Tuning an antibody against a small zinc finger protein

The starting design is an antibody Fv, a paired heavy and light variable domain, modelled against a largely helical patch of a small CPxCG-related zinc finger protein from Halobacteriales. All structures and binding changes here come from computational prediction, and none has been measured in the lab.

Target sequence: MDCATCGGDTLLVSAPDLGAYLPGEPETVSVCRSCLSVAPAETEPTDDRTAVAALSTGLPDDPDTALALALFVTLCESLALYRSEIEVLVERIERAGVDPLSALDYLQEDPALDLALDVERRRHQLVQLLD

Starting design: VH: QVQLQQSGADLVRPGASVKLSCTASGFTSTVNPQHWVKQRPEQGLEWIGRIFIQQGDAKYAPKFQDKATLTADTSSNTAYLQLSSLTSEDTAVYYCGRIDDDDSWGQGTTLTVSS VL: DIVMTQSQKLMSTSVGDRVSITCKASQIIKNNLAWYQQKPGQSPKPLIYLASFRYTGVPDRFTGSGSGTDFTLTINNVQSDDLADYFCLQQNMKSSTFGAGTKLELK

Here is the predicted structure of the unmutated complex.
């Protein structure tokens, strides 16, 4: 399944808990190996969530937190639409011991990734929006 | 950069149906929907609904639930607005757009419903 | 349903003035509010999102403020190019609603 954002290859993982923040509340999501975009998927998962955590050393080792962070990066493409969902994801990620803004900085610098998100602009906006 | 190209002007009779199109150039994010907005002559903007093209997931303003049907063709990156049982009240310009941080709007399609 | 009310339908101003256009939501929407500008025969042009963030290319004389239910678009040093209709919009992933608009015209 090709990424709708950048055309890259995707992982298909189970995400019944995190799918609640996406259109259609999917049980399976795709995660782009290049840009980390998370999207609804209608097929059975073919990949373990640990594969998401392995996409970057900037992602947490915990697979659930890694997926939550990838979803956070995705929804930050549209702050206007997903403000409430972003707030909930930030709290979840922080409770797992991860600073989502610091994680964004590391992900932006990872040469294995090509994020669509303008991290510097978003970081500034997120500081204002969340604090 | 997403650009939105809408279908051309249309003139139809009352009681007919019409299907308007909006084609996006480039990749379409699955978390950014396409919106449709109506504007009657010299009137304000009315949100009709939005659709997530890849999932076909549509939502409508209550006023338009029985008037409008939103569909999409993922292979052509095209969203469609179908309007049924047309009356003179449906004479308007119809815009498609993305209402988000990197907002893009089509040029608008003029629909005239005339006896 | 969320109703967005722009109580000012028409405002007259002069070049160089400071103008404030208001918008009220029928329920709390936090800062999920955008402002749009529209000139005759043109598509709507975005100005502000999330109550106060300017879209790229929007001059800093346009400022948005407010949260909850009461919102304001302020135009400092009004220029003739700013004479247009202005619409507020509440938006989230579930729904969107426009205000009826405020026309800004020259005295």
């Amino acid at each position: 399944m090709d990424c709708a954002t950048c055309g890259g290859d995707t992982l298909l993982v189970s995400a019944p808990d995190l799918g609640a923040y996406l259109p259609g509340e999917p049980e399976t999501v795709s995660v782009c190996r290049s840009c980390l975009s998370v999207a609804p998927a209608e097929t059975e998962p073919t990949d373990d969530r640990t594969a998401v955590a392995a996409l970057s050393t900037g992602l947490p080792d915990d697979p659930d937190t890694a997926l939550a962070l990838a979803l956070f990066v995705t929804l930050c493409e549209s702050l206007a639409l997903y403000r409430s969902e972003i707030e909930v994801l930030v709290e979840r990620i922080e409770r797992a011991g991860v600073d989502p803004l610091s994680a964004l900085d590391y992900l932006q610098e990872d040469p294995a990734l090509d994020l669509a998100l303008d991290v510097e602009r978003r970081r500034h906006q997120l500081v204002q929006l969340l604090d | 950069q997403v650009q939105l190209q809408q279908s051309g002007a249309d003139l139809v009779r009352p009681g007919a149906s019409v299907k308007l199109s909006c084609t996006a150039s480039g990749f379409t994010s699955t978390v950014n929907p396409q919106h449709w907005v109506k504007q009657r002559p010299e009137q304000g903007l009315e949100w009709i609904g939005r659709i997530f093209i890849q999932q076909g997931d549509a939502k409508y303003a209550p006023k338009f639930q029985d008037k409008a049907t939103l569909t999409a063709d993922t292979s052509s990156n095209t969203a469609y607005l179908q309007l049924s049982s047309l009356t003179s009240e449906d004479t308007a310009v119809y815009y498609c757009g993305r209402i988000d941080d990197d907002d893009s709007w089509g040029q608008g399609t003029t629909l005239t419903v005339s006896s | 349903d969320i109703v967005m009310t722009q109580s000012q339908k028409l405002m007259s101003t002069s070049v160089g003035d400071r103008v404030s256009i208001t918008c009220k939501a029928s329920q709390i929407i936090k800062n999920n509010l955008a402002w749009y500008q529209q000139k005759p025969g043109q598509s709507p042009k975005p100005l502000i999102y999330l109550a106060s963030f300017r879209y790229t290319g929007v001059p800093d004389r346009f400022t948005g403020s407010g949260s909850g239910t009461d919102f304001t678009l302020t135009i400092n040093n009004v220029q003739s190019d700013d004479l247009a209709d202005y619409f507020c919009l509440q938006q989230n992933m579930k729904s969107s609603t426009f205000g009826a608009g405020t026309k800004l015209e020259l005295k």

Numbering runs sequentially along each chain. Residues marked heavy or light belong to the antibody, and the rest to the target.

Heavy Val31 and Pro33 and light Leu50 and Met93 gather around the target's Leu79 to Arg83 stretch. Heavy Asp101 and Asp102 form salt bridges with Arg122 and Arg121, respectively, while light Tyr49 and Phe53 lie along the same helix near Gln125. Elsewhere, heavy Phe27 rests on Ala4 and Thr5, and heavy Phe52 on Pro23.

What does reversing a charge in CDR-H2 do? Heavy D57K is computed to be unfavorable and is dropped. The aspartate grazes Pro23 and Gly24, and the lysine only Gly24. Farther off, heavy Asp102 loses its salt bridge and light Met93 its backbone hydrogen bond to Leu81, so the cost may come from a wider shift in the fit.

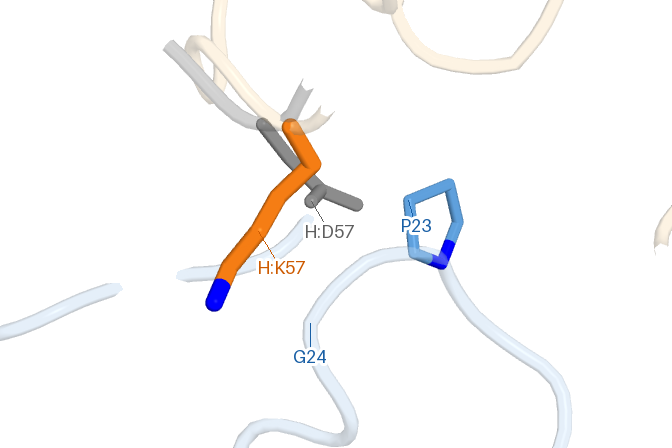
Heavy D57K near Pro23 and Gly24, with the old side chain gray, the new one orange and target residues blue. Dashes in these pictures mark polar contacts in a single prediction; only those that persist from model to model count as bonds in the text.

How does an acid fare in CDR-L1? Light N32D is computed to be favorable and is carried forward. The asparagine only brushes Arg83, whereas the similarly sized aspartate packs against it and forms a salt bridge. Opposite charges meeting without added bulk probably explain the gain.

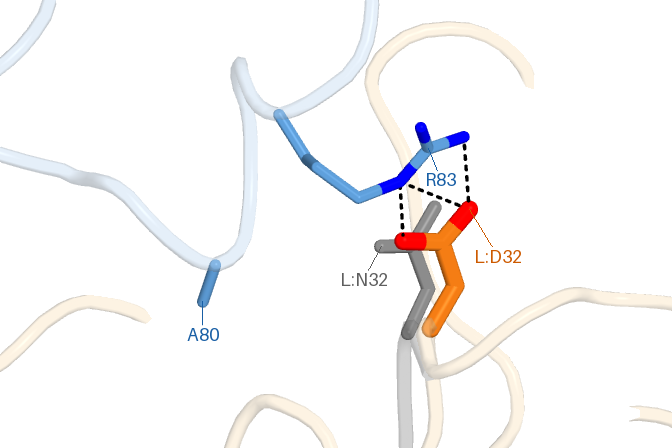
Light N32D with the target's Ala80 and Arg83.

Do the hydroxyl groups early in CDR-H1 matter? Heavy T28V with heavy S29A is computed to be about neutral, and the best design so far stands. A faint contact from position 28 to Ala4 disappears, as does the hydrogen bond from position 29 to Glu77, while heavy Asp100 settles against Leu81. Neither lost contact seems essential.

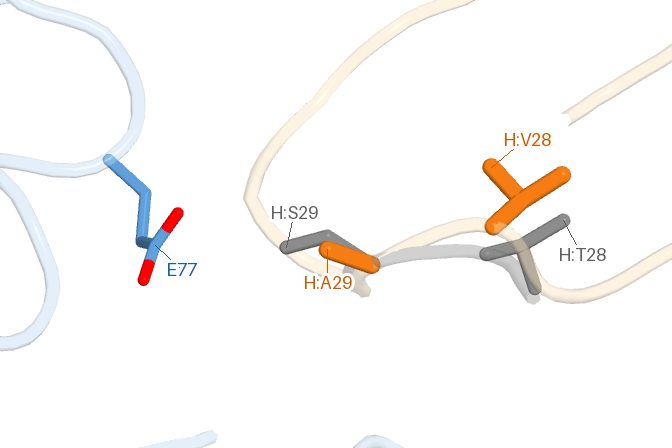
Heavy T28V and S29A with the target's Glu77.

What about changing both CDR3 loops? The pairing of heavy D102R and light Q91L is computed to be favorable, and both are kept. Heavy Asp102 has no steady contact by this point, and the arginine just reaches the oppositely charged Glu77. Light Gln91 skims Ala80, and the leucine skims Leu81 too, a suitably nonpolar neighbor. These thin contacts explain little, and neither substitution can take the credit alone.

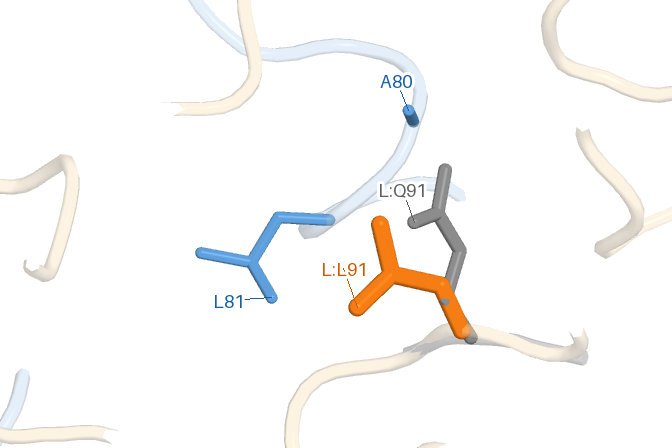
Light Q91L beside the target's Ala80 and Leu81.

What happens when aromatic rings are redistributed? Heavy F27N, heavy N32Y and light L50F together are computed to be strongly unfavorable and are discarded. Heavy position 27 lets go of Thr5, Cys6 and Ala116. The new tyrosine packs on Glu77 and Ser78 and hydrogen-bonds to the Glu77 backbone, where asparagine only grazed Ser78. Light Phe50 keeps the leucine's partners, but light Asp32 stops packing on Arg83 and light Tyr49 loses a hydrogen bond to Arg122. The added rings may crowd the center of the site.

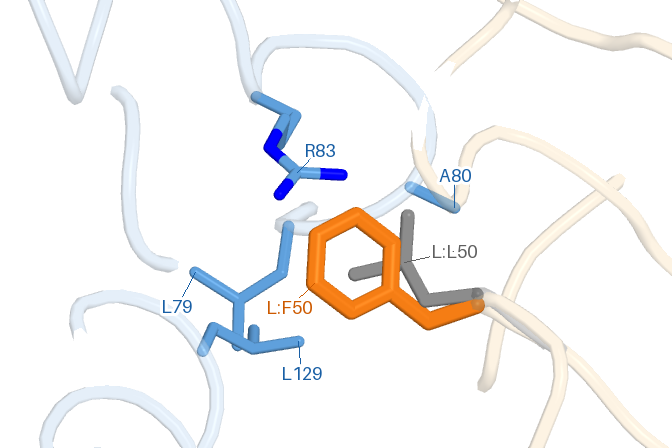
Light L50F among the target's Leu79, Ala80, Arg83 and Leu129.

Can one acid be added while another is removed? Heavy F52D with light D32S is computed to be unfavorable, so neither stays. Heavy Asp52 still lies on Pro23, though a carboxylate is a poor chemical match for that nonpolar ring. Light Ser32 gives up the salt bridge and hardly reaches Arg83. Either could be responsible, and new bonds to Thr5, Val38 and Glu87 do not make up the difference.

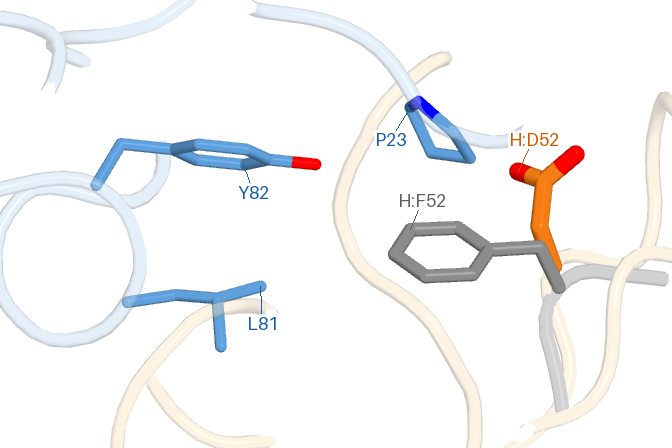
Heavy F52D with the target's Pro23, Leu81 and Tyr82.

How do two isoleucines and an amide fare? Heavy T28I, heavy V31I and light D32N are computed to make little net difference and are not adopted. Heavy position 28 loses its faint contacts, while heavy Ile31 adds Pro23 to the valine's partners, Thr74 and Tyr82. Light Asn32 packs on Arg83 without a salt bridge. Extra packing, or a new bridge from light Lys30 to Glu87, may offset that loss.

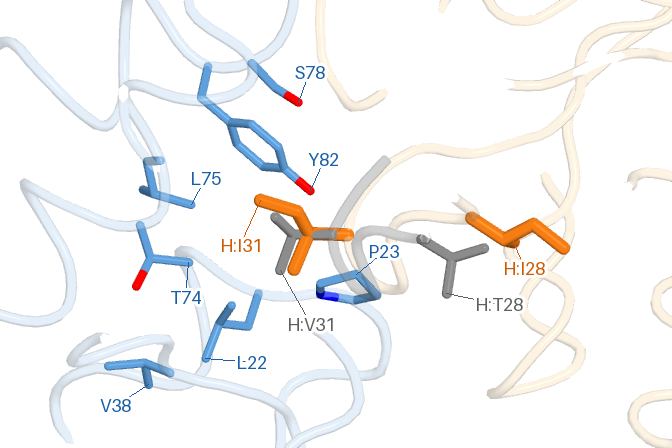
Heavy V31I and T28I, with target residues including Pro23, Thr74 and Tyr82.

What if one ring comes in and two go out? The combination of heavy V31F, heavy F52L and light F53T is computed to be strongly unfavorable and is set aside. Heavy Phe31 reaches well beyond the valine, to Leu22, Pro23, Leu75 and the Val38 to Pro40 strand, and heavy Leu52 stays on Pro23. Light Thr53, however, gives up packing on Gln125 and scarcely meets Gln128. Heavy Arg102 also ends up near the like charges of Arg121 and Arg122. The cause is not isolated, but broader contact does not guarantee a better design.

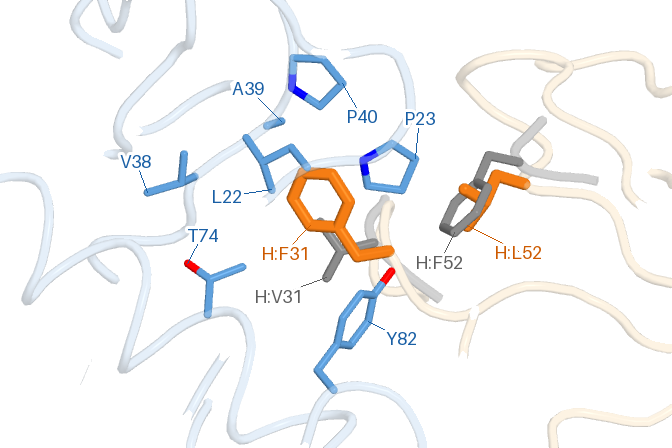
Heavy V31F and F52L, with target residues including Pro23, Val38, Pro40 and Tyr82.

What do larger aromatics do on the flanks? Heavy D57W with light F53Y is computed to be unfavorable and is not retained. The tryptophan covers Pro23, Gly24 and Pro40, far more than the aspartate does, but heavy Gln55 loses Pro40, perhaps displaced. The tyrosine keeps the phenylalanine's packing on Gln125 and Gln128. These contacts leave the decline largely unexplained.

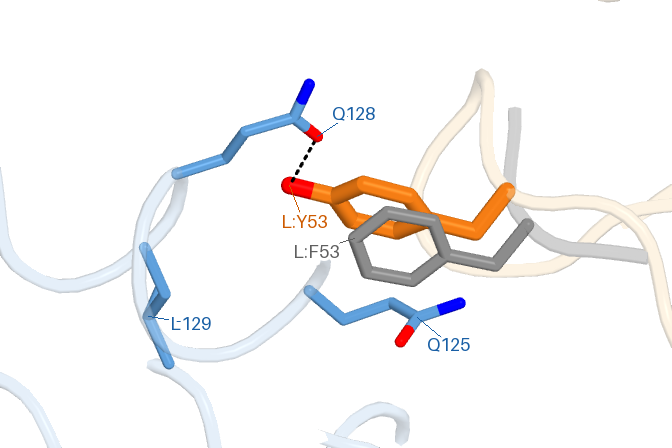
Light F53Y with the target's Gln125, Gln128 and Leu129.

Does a single methyl group count? Heavy T30S is computed to be roughly neutral, and the threonine stays. Both side chains only skim Val38 and Ala39, with serine trading Ala4 for Pro23 and Pro40. The methyl probably contributes little at so loose a contact.

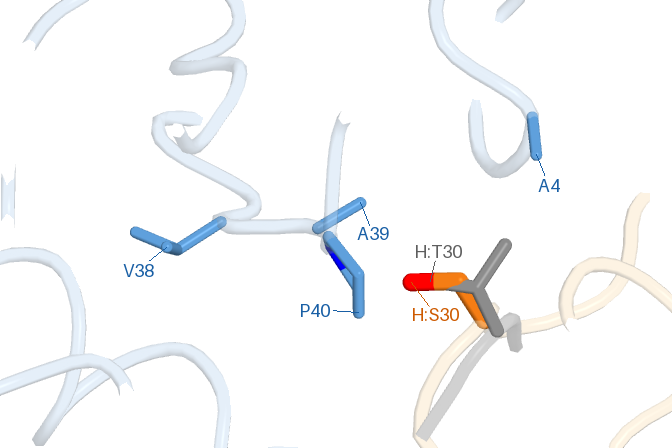
Heavy T30S near the target's Ala4, Val38, Ala39 and Pro40.

What comes of editing all three heavy loops? Heavy V31I, D57K and D101H are computed to be unfavorable as a set and are dropped. The isoleucine adds Pro23 and Leu75, while the lysine again loses Pro23. At position 101, a salt bridge with Arg121 gives way to hydrogen bonds with Arg122 and the Glu77 backbone, and heavy Arg102 now pairs with Glu77. Removing an acid beside two arginines may hurt, but D57K is already a suspect from its earlier step.

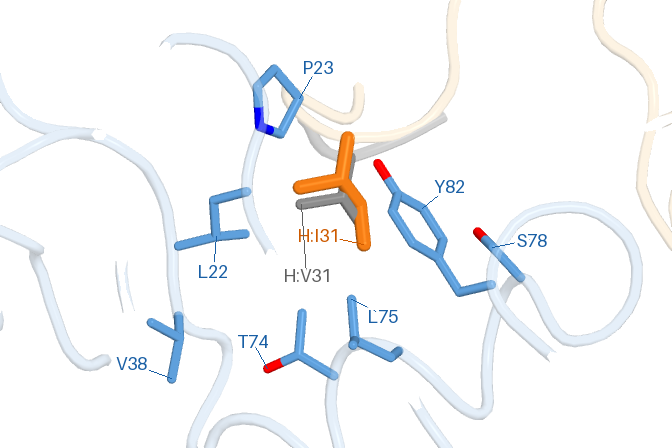
Heavy V31I, with target residues including Pro23, Thr74, Leu75 and Tyr82.

How much does the CDR-H1 phenylalanine contribute? Heavy F27S is computed to leave binding about the same and is not taken up. The ring packs on Thr5, Cys6 and Ala116, and serine holds none of them. That patch appears dispensable, which suggests that the earlier large drop involving heavy F27N owed more to the accompanying substitutions.

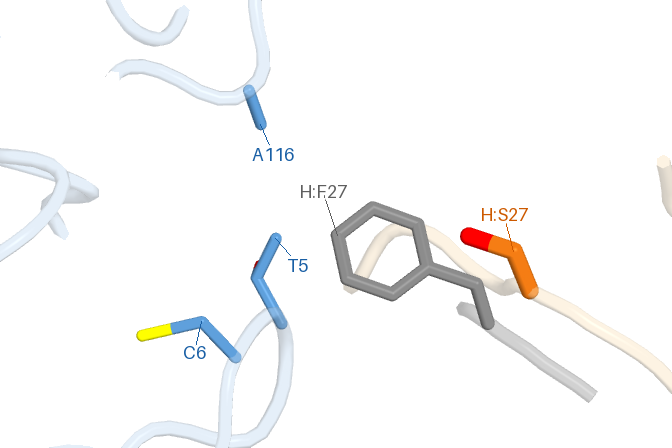
Heavy F27S with the target's Thr5, Cys6 and Ala116.

What about a hydroxyl on each flank? Heavy D57S with light F53Y is computed to be unfavorable, leaving the best design so far in place. Serine grazes Pro23 and Gly24 just as aspartate does, and the tyrosine keeps its packing while adding hydrogen bonds to the backbone of Gln125 and Leu129. The contacts do not account for the result, though every step replacing heavy Asp57 has fared worse.

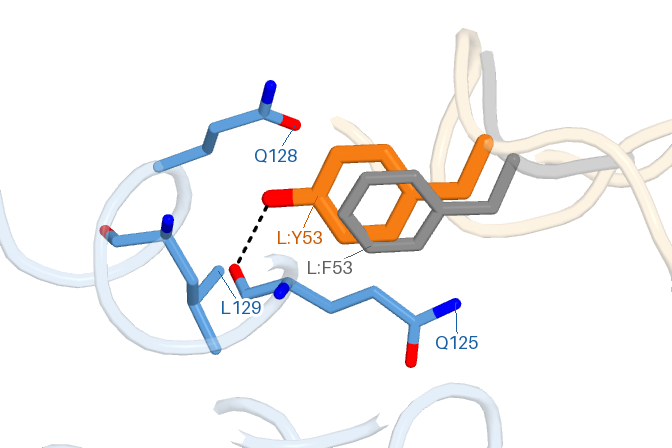
Light F53Y alongside the target's Gln125, Gln128 and Leu129.

How does a ring compare with an acid opposite Arg83? Light D32Y is computed to be strongly unfavorable and is discarded. Tyrosine packs on the arginine but forms no salt bridge, and light Lys30 and Tyr49 lose their packing on Arg83 and Ala80, respectively. Since the smaller asparagine was tolerated in combination, bulk probably adds to the cost of losing the charge.

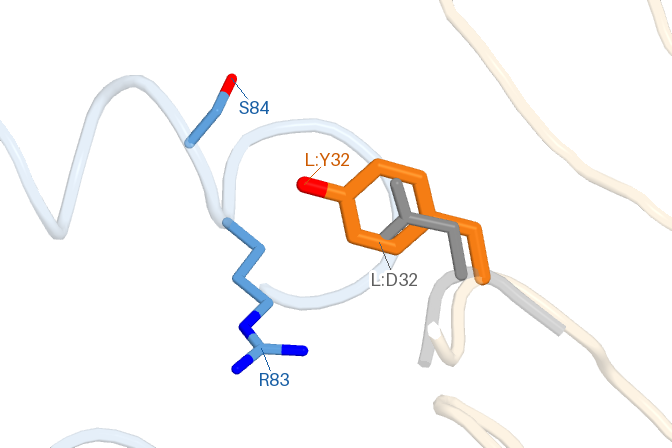
Light D32Y with the target's Arg83 and Ser84.

What do polar substitutions across both chains do? Together, heavy V31N, light N31K and light K94H are computed to be favorable, and all are kept. Heavy Asn31 gives up the valine's packing on Thr74 and Tyr82, retains the backbone hydrogen bond to Tyr82, and adds a hydrogen bond to the Val38 backbone. Light Lys31 loses the asparagine's hydrogen bond to Arg83 and only brushes it and Leu129. Light His94 just reaches Glu85, where lysine had no steady contact. The new bond to the strand is a plausible source of the gain, but no variant isolates it.

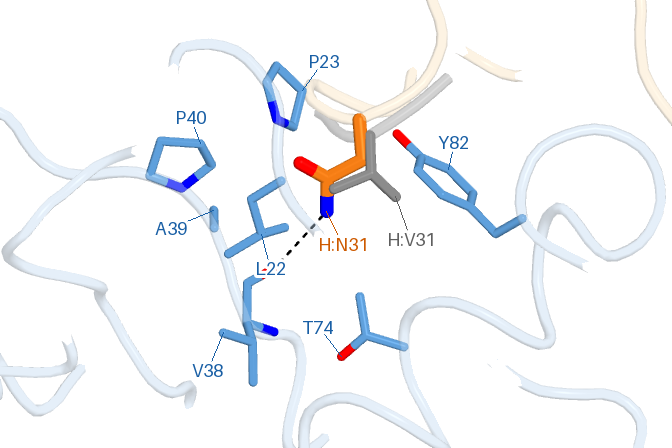
Heavy V31N, with target residues including Val38, Thr74 and Tyr82.

The best design overall carries heavy V31N and D102R with light N31K, N32D, Q91L and K94H. It is computed to be far more favorable than the start, and its interface is predicted with confidence.

Final design: VH: QVQLQQSGADLVRPGASVKLSCTASGFTSTNNPQHWVKQRPEQGLEWIGRIFIQQGDAKYAPKFQDKATLTADTSSNTAYLQLSSLTSEDTAVYYCGRIDDRDSWGQGTTLTVSS VL: DIVMTQSQKLMSTSVGDRVSITCKASQIIKKDLAWYQQKPGQSPKPLIYLASFRYTGVPDRFTGSGSGTDFTLTINNVQSDDLADYFCLQLNMHSSTFGAGTKLELK

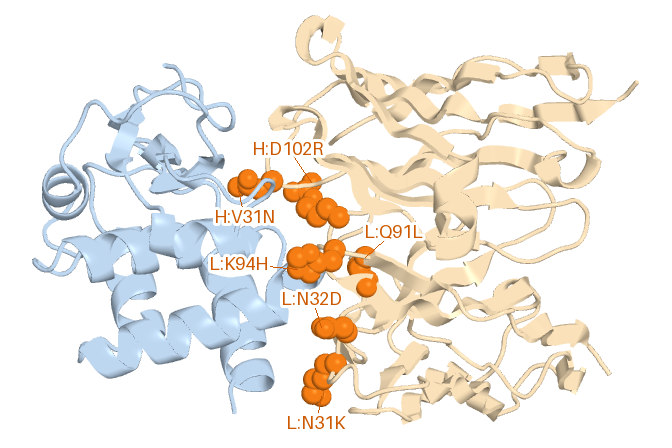
The whole final complex, with the target pale blue, the antibody pale orange and the side chains that differ from the start as orange spheres.

The predictions favor a binder centered on the target's Leu79 to Arg83 stretch, with nonpolar side chains at heavy Pro33 and light Leu50, Leu91 and Met93. The clearest preference is for a small acid at light 32, facing Arg83. Along the Arg121 to Gln128 helix, the best design keeps an acid at heavy 101, a hydrogen-bonding tyrosine at light 49 and a phenylalanine at light 53. On the other flank it keeps heavy Phe52 on Pro23, with heavy Asn31 and Asp57 bonding to the backbone of Val38 and Gly24, respectively.

Heavy positions 27 to 30 look tolerant. The predictions argue against tyrosine at light 32 and lysine at heavy 57 and, less directly, against new rings at heavy 31, heavy 32 or light 50, which were tried only in combination.